The target is a Sel1 repeat family protein from Mortierellaceae.

Target sequence: MEWYLKAASQGCAAAQINIGVLYEQGHGVPQDYAQAADWYFRAARHGLVDAQHNIGVFFELGQGLPQDYSKAMEWYQKAAEKGHLGSRERLVALKEQGHGVRKDTKKQGILRRFFN

Starting minibinder sequence: SPAASGPPAERRRRLEAAQRRLRRALPSDPDELERAALAYVDAYFAADPAGWSPDRELLEGVLDRLSDDQLDEILERLDEHQ

Predicted starting complex, target first:
Amino acid sequence: MEWYLKAASQGCAAAQINIGVLYEQGHGVPQDYAQAADWYFRAARHGLVDAQHNIGVFFELGQGLPQDYSKAMEWYQKAAEKGHLGSRERLVALKEQGHGVRKDTKKQGILRRFFN
Amino acid sequence: SPAASGPPAERRRRLEAAQRRLRRALPSDPDELERAALAYVDAYFAADPAGWSPDRELLEGVLDRLSDDQLDEILERLDEHQ
Repeated sequence: MEWYLKAASQGCAAAQINIGVLYEQGHGVPQDYAQAADWYFRAARHGLVDAQHNIGVFFELGQGLPQDYSKAMEWYQKAAEKGHLGSRERLVALKEQGHGVRKDTKKQGILRRFFN
Repeated sequence: SPAASGPPAERRRRLEAAQRRLRRALPSDPDELERAALAYVDAYFAADPAGWSPDRELLEGVLDRLSDDQLDEILERLDEHQ
């Protein structure tokens, strides 16, 4: 944990996702899905494809994030566009179950209320 | 709303407190994150935000973590302040 925290404070995305996994599994720290999700978001800001996939899983299952198939598919799409095969498989499966990706204009509409 | 009452300095203090709550909620339970976001919206519009610069990175991080249904709740609350 201490070694990963030092590297993560310097912006190392690999260290950030590893911290997320430790919280997800409760290895060396009490299990905490919300903390795991937060570390995955940090890693995903650096474009780490595995972190984007993990965020999708957390939305799909409602682990540390609210259960939401549309948000899960948004994050799977980001990872799939970068070649992540597992994310592509999840997208296909969710589409076959009747789920769809909504256009993400809500976030931008909300942000516009604060910044114009 | 309680966020709208009181002198301007008290309303600004409530906005600052709402922002701190929101920061603490990021690695937390999604229901608390939504509650903190709604409180921030109320405090922001109650405080007359002249001279206040919202933290864009914080707000983006909050919105990325909420479900579509929770984003709808935020939009409804924003529409109430229009």

All structures and binding outcomes described here are computed, not measured.

Candidate 1 applies Y44->Q + D55->N + R65->Q + L71->N to the starting design, the first reference, and is far less likely to bind, by the model. In the reference, binder Y44 rests on target F114, L71 on target K106 and I110, and R65 forms a salt bridge with target D38, while D55 only grazes target F115. The variant has no reliable placement, perhaps because it gives up nonpolar surface and a charge pair together.

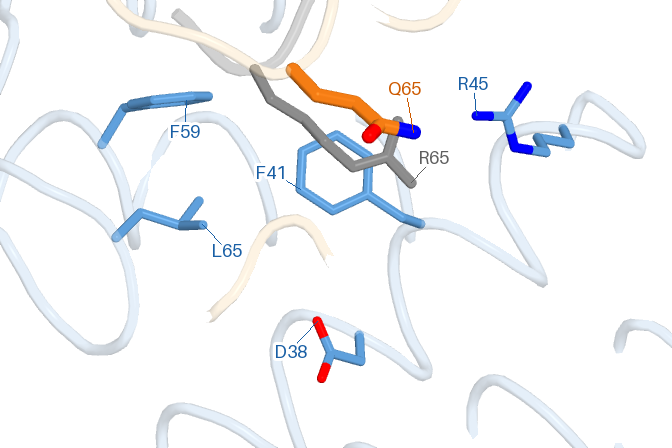
R65->Q near target D38, F41 and L65, with the old side chain gray, the new one orange and target residues blue. Here and below, any dashes link polar atoms that lie close in one sampled model; the text goes by what most predictions agree on, which may be fewer bonds.

Candidate 2, P30->G + D64->F + R65->P + D72->E, ranks much worse. Binder residue 30 leaves target L65 and P66, and residues 64 and 65 lose their salt bridges to target K107 and D38, though E72 still pairs with target K106. The binder shifts, bringing F64 against target Q77. Proline may also distort helix 3.

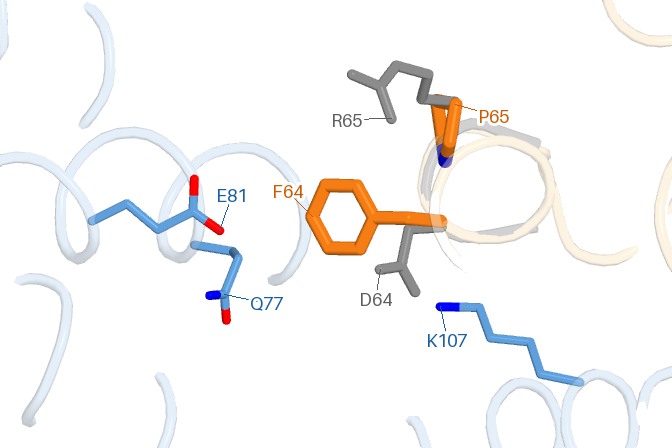
D64->F + R65->P near target Q77, E81 and K107, with the old binder superimposed on the new pose.

Candidate 3, P30->L + L66->A, is expected to reduce affinity sharply. Binder L30 touches target P66 but no longer L65, and loop residue A66 keeps the backbone hydrogen bond to target K71. These local changes look modest, so the loss of binder R65's salt bridge to target D38 may matter more.

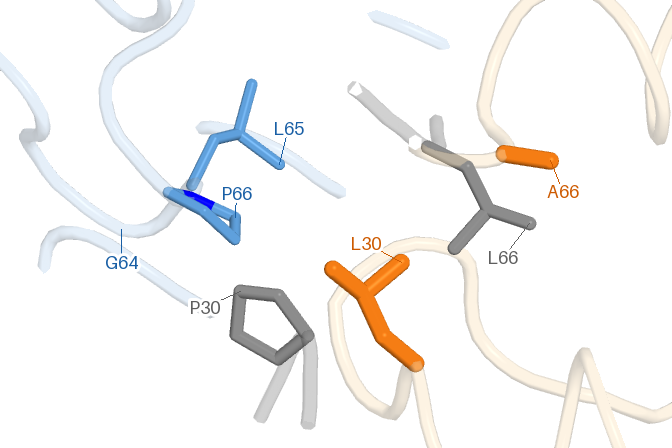
P30->L + L66->A beside target G64, L65 and P66.

Candidate 4, D64->Y + L71->E + L75->D + D79->Q, is predicted to bind far more weakly. It removes the acids that pair with target K107 and R113, and puts charges in place of two helix 4 leucines that cover target I110. Any of these could explain why the model cannot settle on a complex.

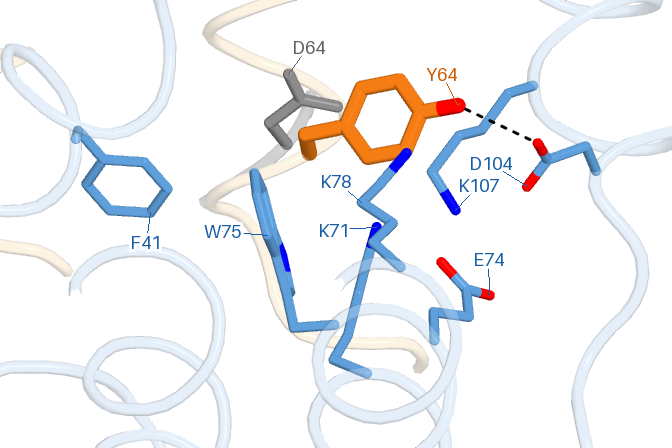
D64->Y among target F41, K71, W75 and K107.

Candidate 5, Y40->F, ranks worse. This helix 2 residue lies against target F114 with or without its hydroxyl, so its own contacts do not explain the decline. Elsewhere, binder R65 moves near the like-charged target R45.

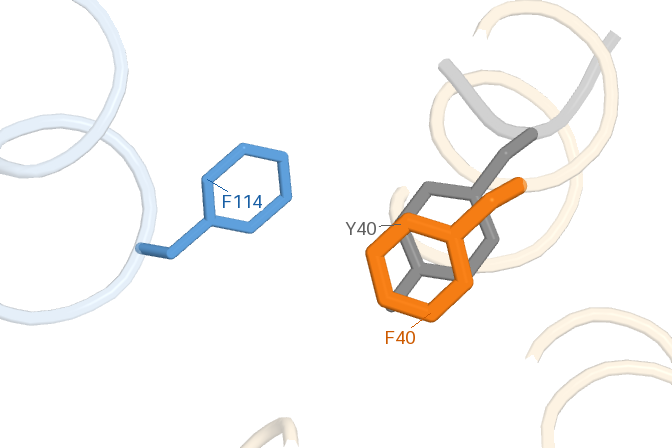
Y40->F against target F114.

Candidate 6, S67->T, is predicted to diminish binding. Both side chains contact target P66 and D68, but binder P30 and R65 now lose target L65. A branched residue may fit poorly in this short loop between helices 3 and 4.

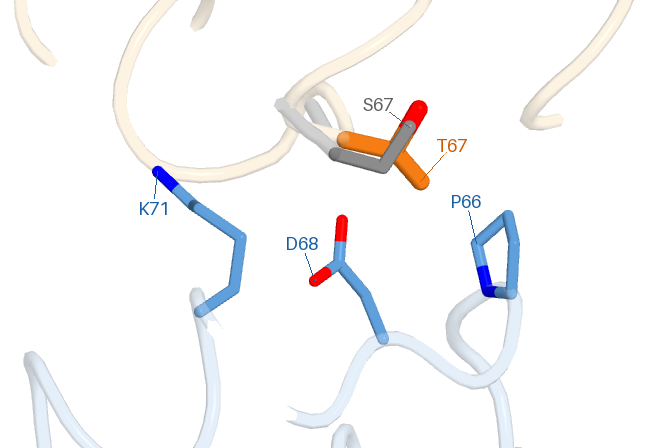
S67->T beside target P66, D68 and K71.

Candidate 7, L78->Y, is predicted to bind more tightly and becomes the reference. In helix 4, the leucine packs against target I110, R113 and F114. Tyrosine gives up I110 but keeps the other two and hydrogen-bonds to the R113 backbone, while binder D68 and D72 settle against target K106. An aromatic ring with a polar tip plausibly suits this partly polar edge.

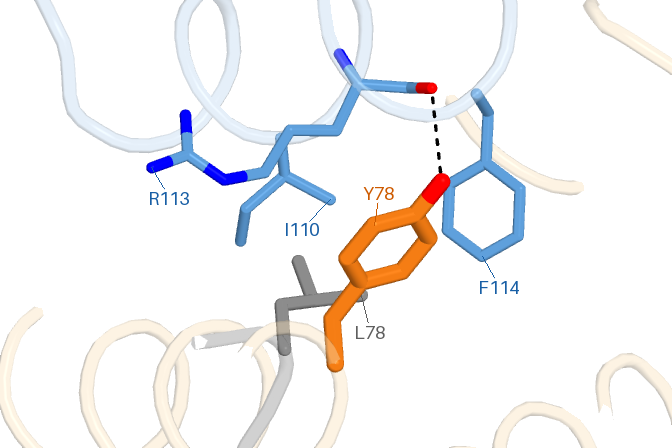
L78->Y next to target I110, R113 and F114.

Candidate 8, E60->W, ranks far below the reference. The helix 3 glutamate lies along target K107 and L111, and with tryptophan no dependable pose emerges. The ring may be too bulky, or the negative charge may be needed near the lysine.

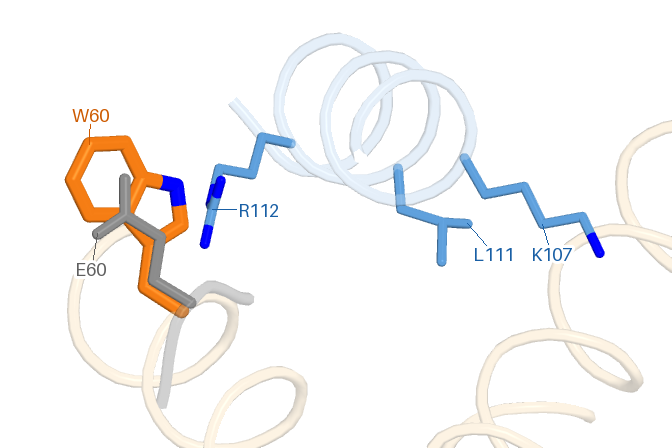
E60->W near target K107, L111 and R112.

Candidate 9, P54->F + E60->R + R65->E + D72->L, is much less likely to bind, by the model, which leaves its position uncertain. The edits replace a proline resting on target F115 and remove the acid paired with target K106. They would also put like charges beside target K107 and D38, a plausible source of repulsion.

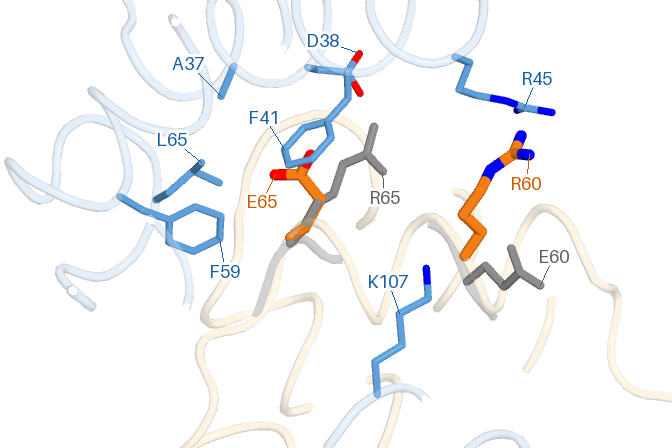
R65->E + E60->R near target D38, F41, R45 and K107, with the variant superimposed on the earlier pose.

Candidate 10, P30->A + S67->D, is predicted to diminish binding greatly. Both binder positions lose their hold on the target loop spanning L65 to D68, and binder E57 loses its salt bridge to target R45. The new aspartate may be repelled by target D68.

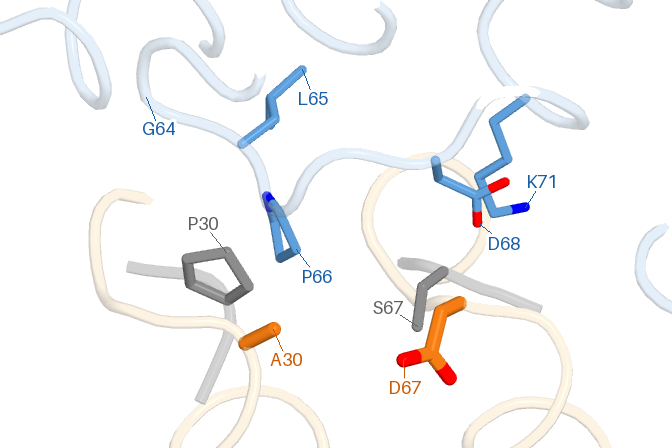
P30->A + S67->D by target L65, P66 and D68.

Candidate 11, D64->N, is expected to reduce affinity severely. In the reference, binder D64 sits against target F41 and W75, makes a backbone hydrogen bond with K71 and forms a salt bridge with K107. Asparagine is nearly the same shape yet yields no trustworthy complex, which points to the charge as essential.

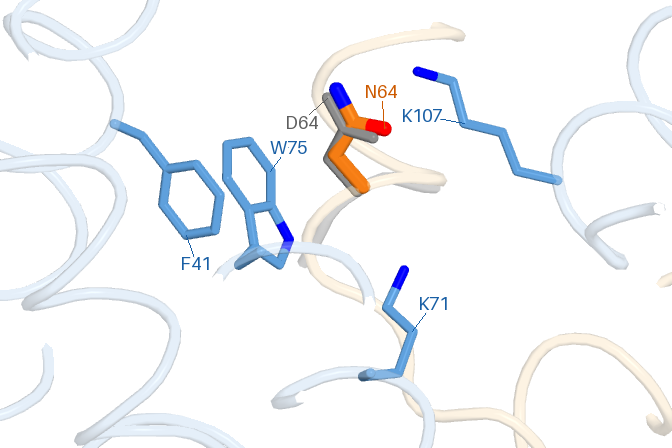
D64->N among target F41, K71, W75 and K107, with the variant overlaid on the earlier pose.

Candidate 12, E57->R + E60->K + L71->Y + D72->S, ranks much worse and cannot be placed with confidence. Acids facing target R45, K107 and K106 become basic or neutral, and a larger ring replaces the leucine on target I110. Charge mismatch and crowding are both possible causes.

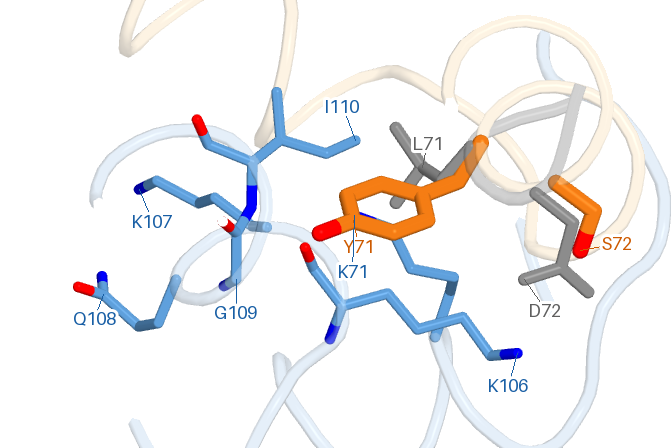
L71->Y + D72->S near target K106, K107 and I110, with the variant overlaid on the earlier pose.

Candidate 13, P30->A + D68->N, is expected to enhance affinity, and both edits carry forward. Binder D68, at the start of helix 4, pairs with target R102 but sits close to the acidic target D68 and E74. Asparagine forfeits the salt bridge, keeps the backbone hydrogen bond to target D68 and gains contact with target K71. Relief of repulsion is a likely benefit, though the edits are not tested separately. Binder A30 still touches target P66, suggesting that S67->D was the main liability in candidate 10.

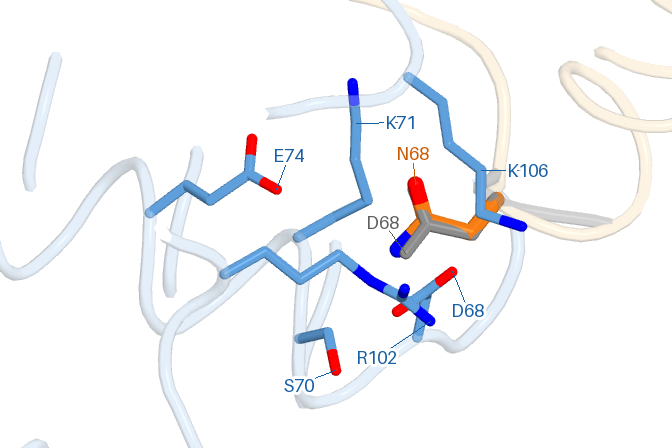
D68->N among target D68, K71, E74 and R102.

With S67->E + D79->E, candidate 14 is predicted to bind much more weakly, and its pose is unresolved. Binder residue 79 stays acidic, although a longer side chain could disturb its pairing with target R113. Residue 67 again brings an acid toward target D68, consistent with a preference for small, neutral serine.

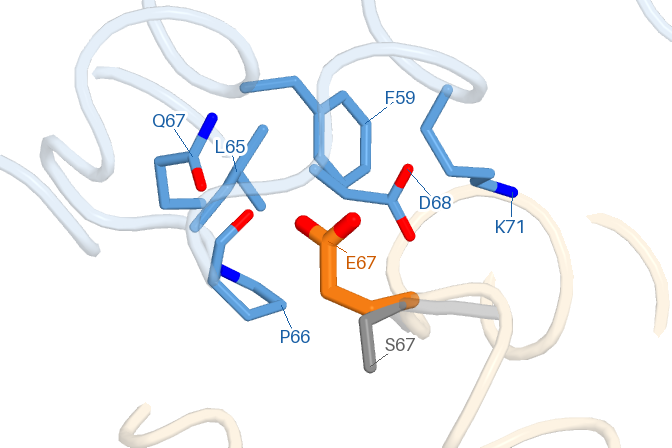
S67->E near target P66, D68 and K71, with the variant superimposed on the earlier pose.

Candidate 15, A3->P + P27->A + L63->F + D64->M, ranks far worse. Binder residue 3 stays off the interface, A27 still meets target D38, and F63 adds target F114 to the leucine's contacts with target K107, I110 and L111. M64 retains target W75 but cannot form the salt bridge to K107, the likeliest cost given candidate 11.

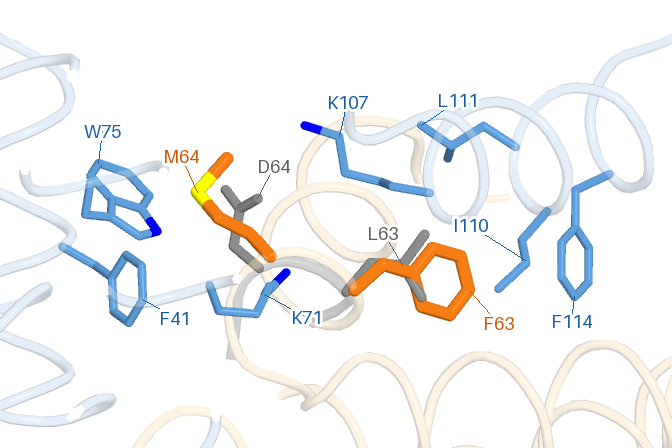
L63->F + D64->M near target W75, K107, I110 and F114.

Candidate 16, D55->N + G61->D + D72->E + Y78->L, is predicted to boost binding and becomes the reference. Where glycine made no lasting contact, binder D61 forms a salt bridge with target R45. N55 only brushes target F115, E72 touches target K106 without the former salt bridge, and the restored L78 regains target I110. The new charge pair is an appealing explanation, but no edit is isolated.

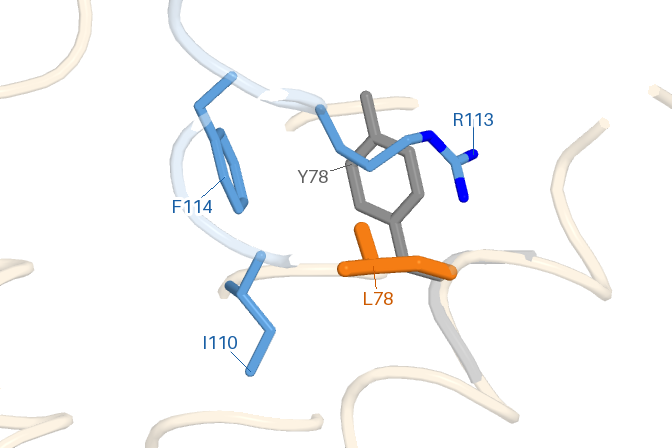
Y78->L next to target I110, R113 and F114.

Candidate 17, L71->I, is less likely to bind, by the model. The isoleucine keeps target K106 but loses I110, and binder E60 slips off target K107. Leucine's shape, beyond its hydrophobicity, appears to matter here.

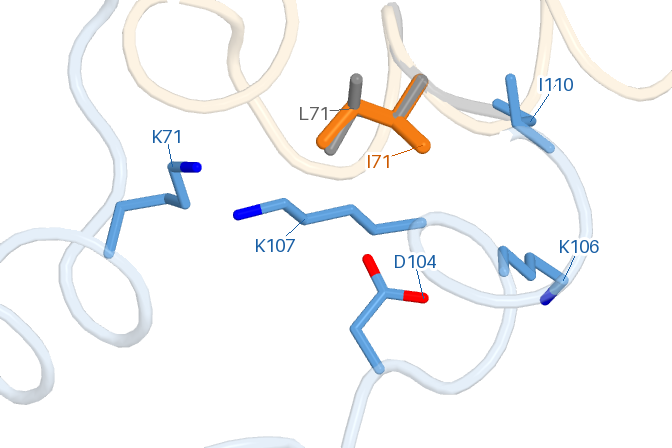
L71->I near target K106, K107 and I110.

Candidate 18, L26->Y, ranks below the reference. The helix 1 leucine barely reaches target D38, and tyrosine finds no stable partner. Binder L59 also trades target F115 for L111, but the contacts offer no clear explanation.

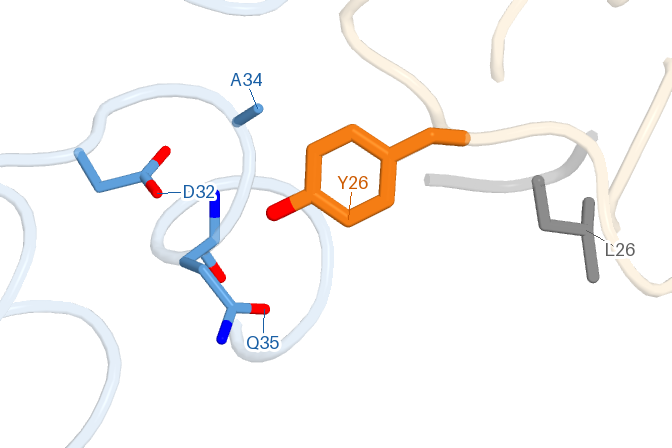
L26->Y near target D32, A34 and Q35, with the old binder overlaid on the new pose.

The best design is candidate 16, which differs from the start by P30->A + D55->N + G61->D + D68->N + D72->E. It ranks far better than the start and has a confidently predicted interface.

Final sequence: SPAASGPPAERRRRLEAAQRRLRRALPSDADELERAALAYVDAYFAADPAGWSPNRELLEDVLDRLSNDQLEEILERLDEHQ

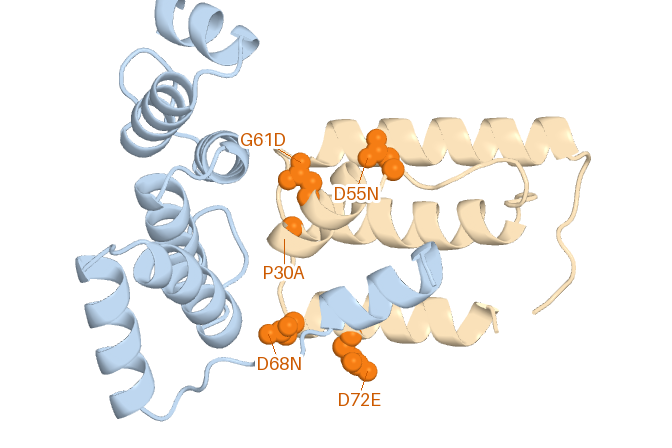
The final complex, with the target pale blue, the binder pale orange and side chains that differ from the start shown as orange spheres.

The predictions favor a binder that covers target I110, L111, F114 and F115 with nonpolar side chains: tyrosines at binder positions 40 and 44, proline at 54, leucines at 59, 63, 71 and 75, and leucine or tyrosine at 78. Around this patch they favor complementary charges, with the clearest case being binder D64 against target K107. The best design also keeps binder E60 beside that lysine and pairs D61 with target R45, R65 with target D38, and D79 with target R113. Near the acidic target D68, neutral polar residues fare best, namely serine at binder position 67 and asparagine at 68.

The changes to avoid, by the model, are neutralizing binder D64, placing a bulky or basic residue at 60, adding an acid at 67, and making the helix 4 leucines polar, although several of these are seen only in combination. Even the conservative edits Y40->F, S67->T and L71->I are predicted to weaken binding.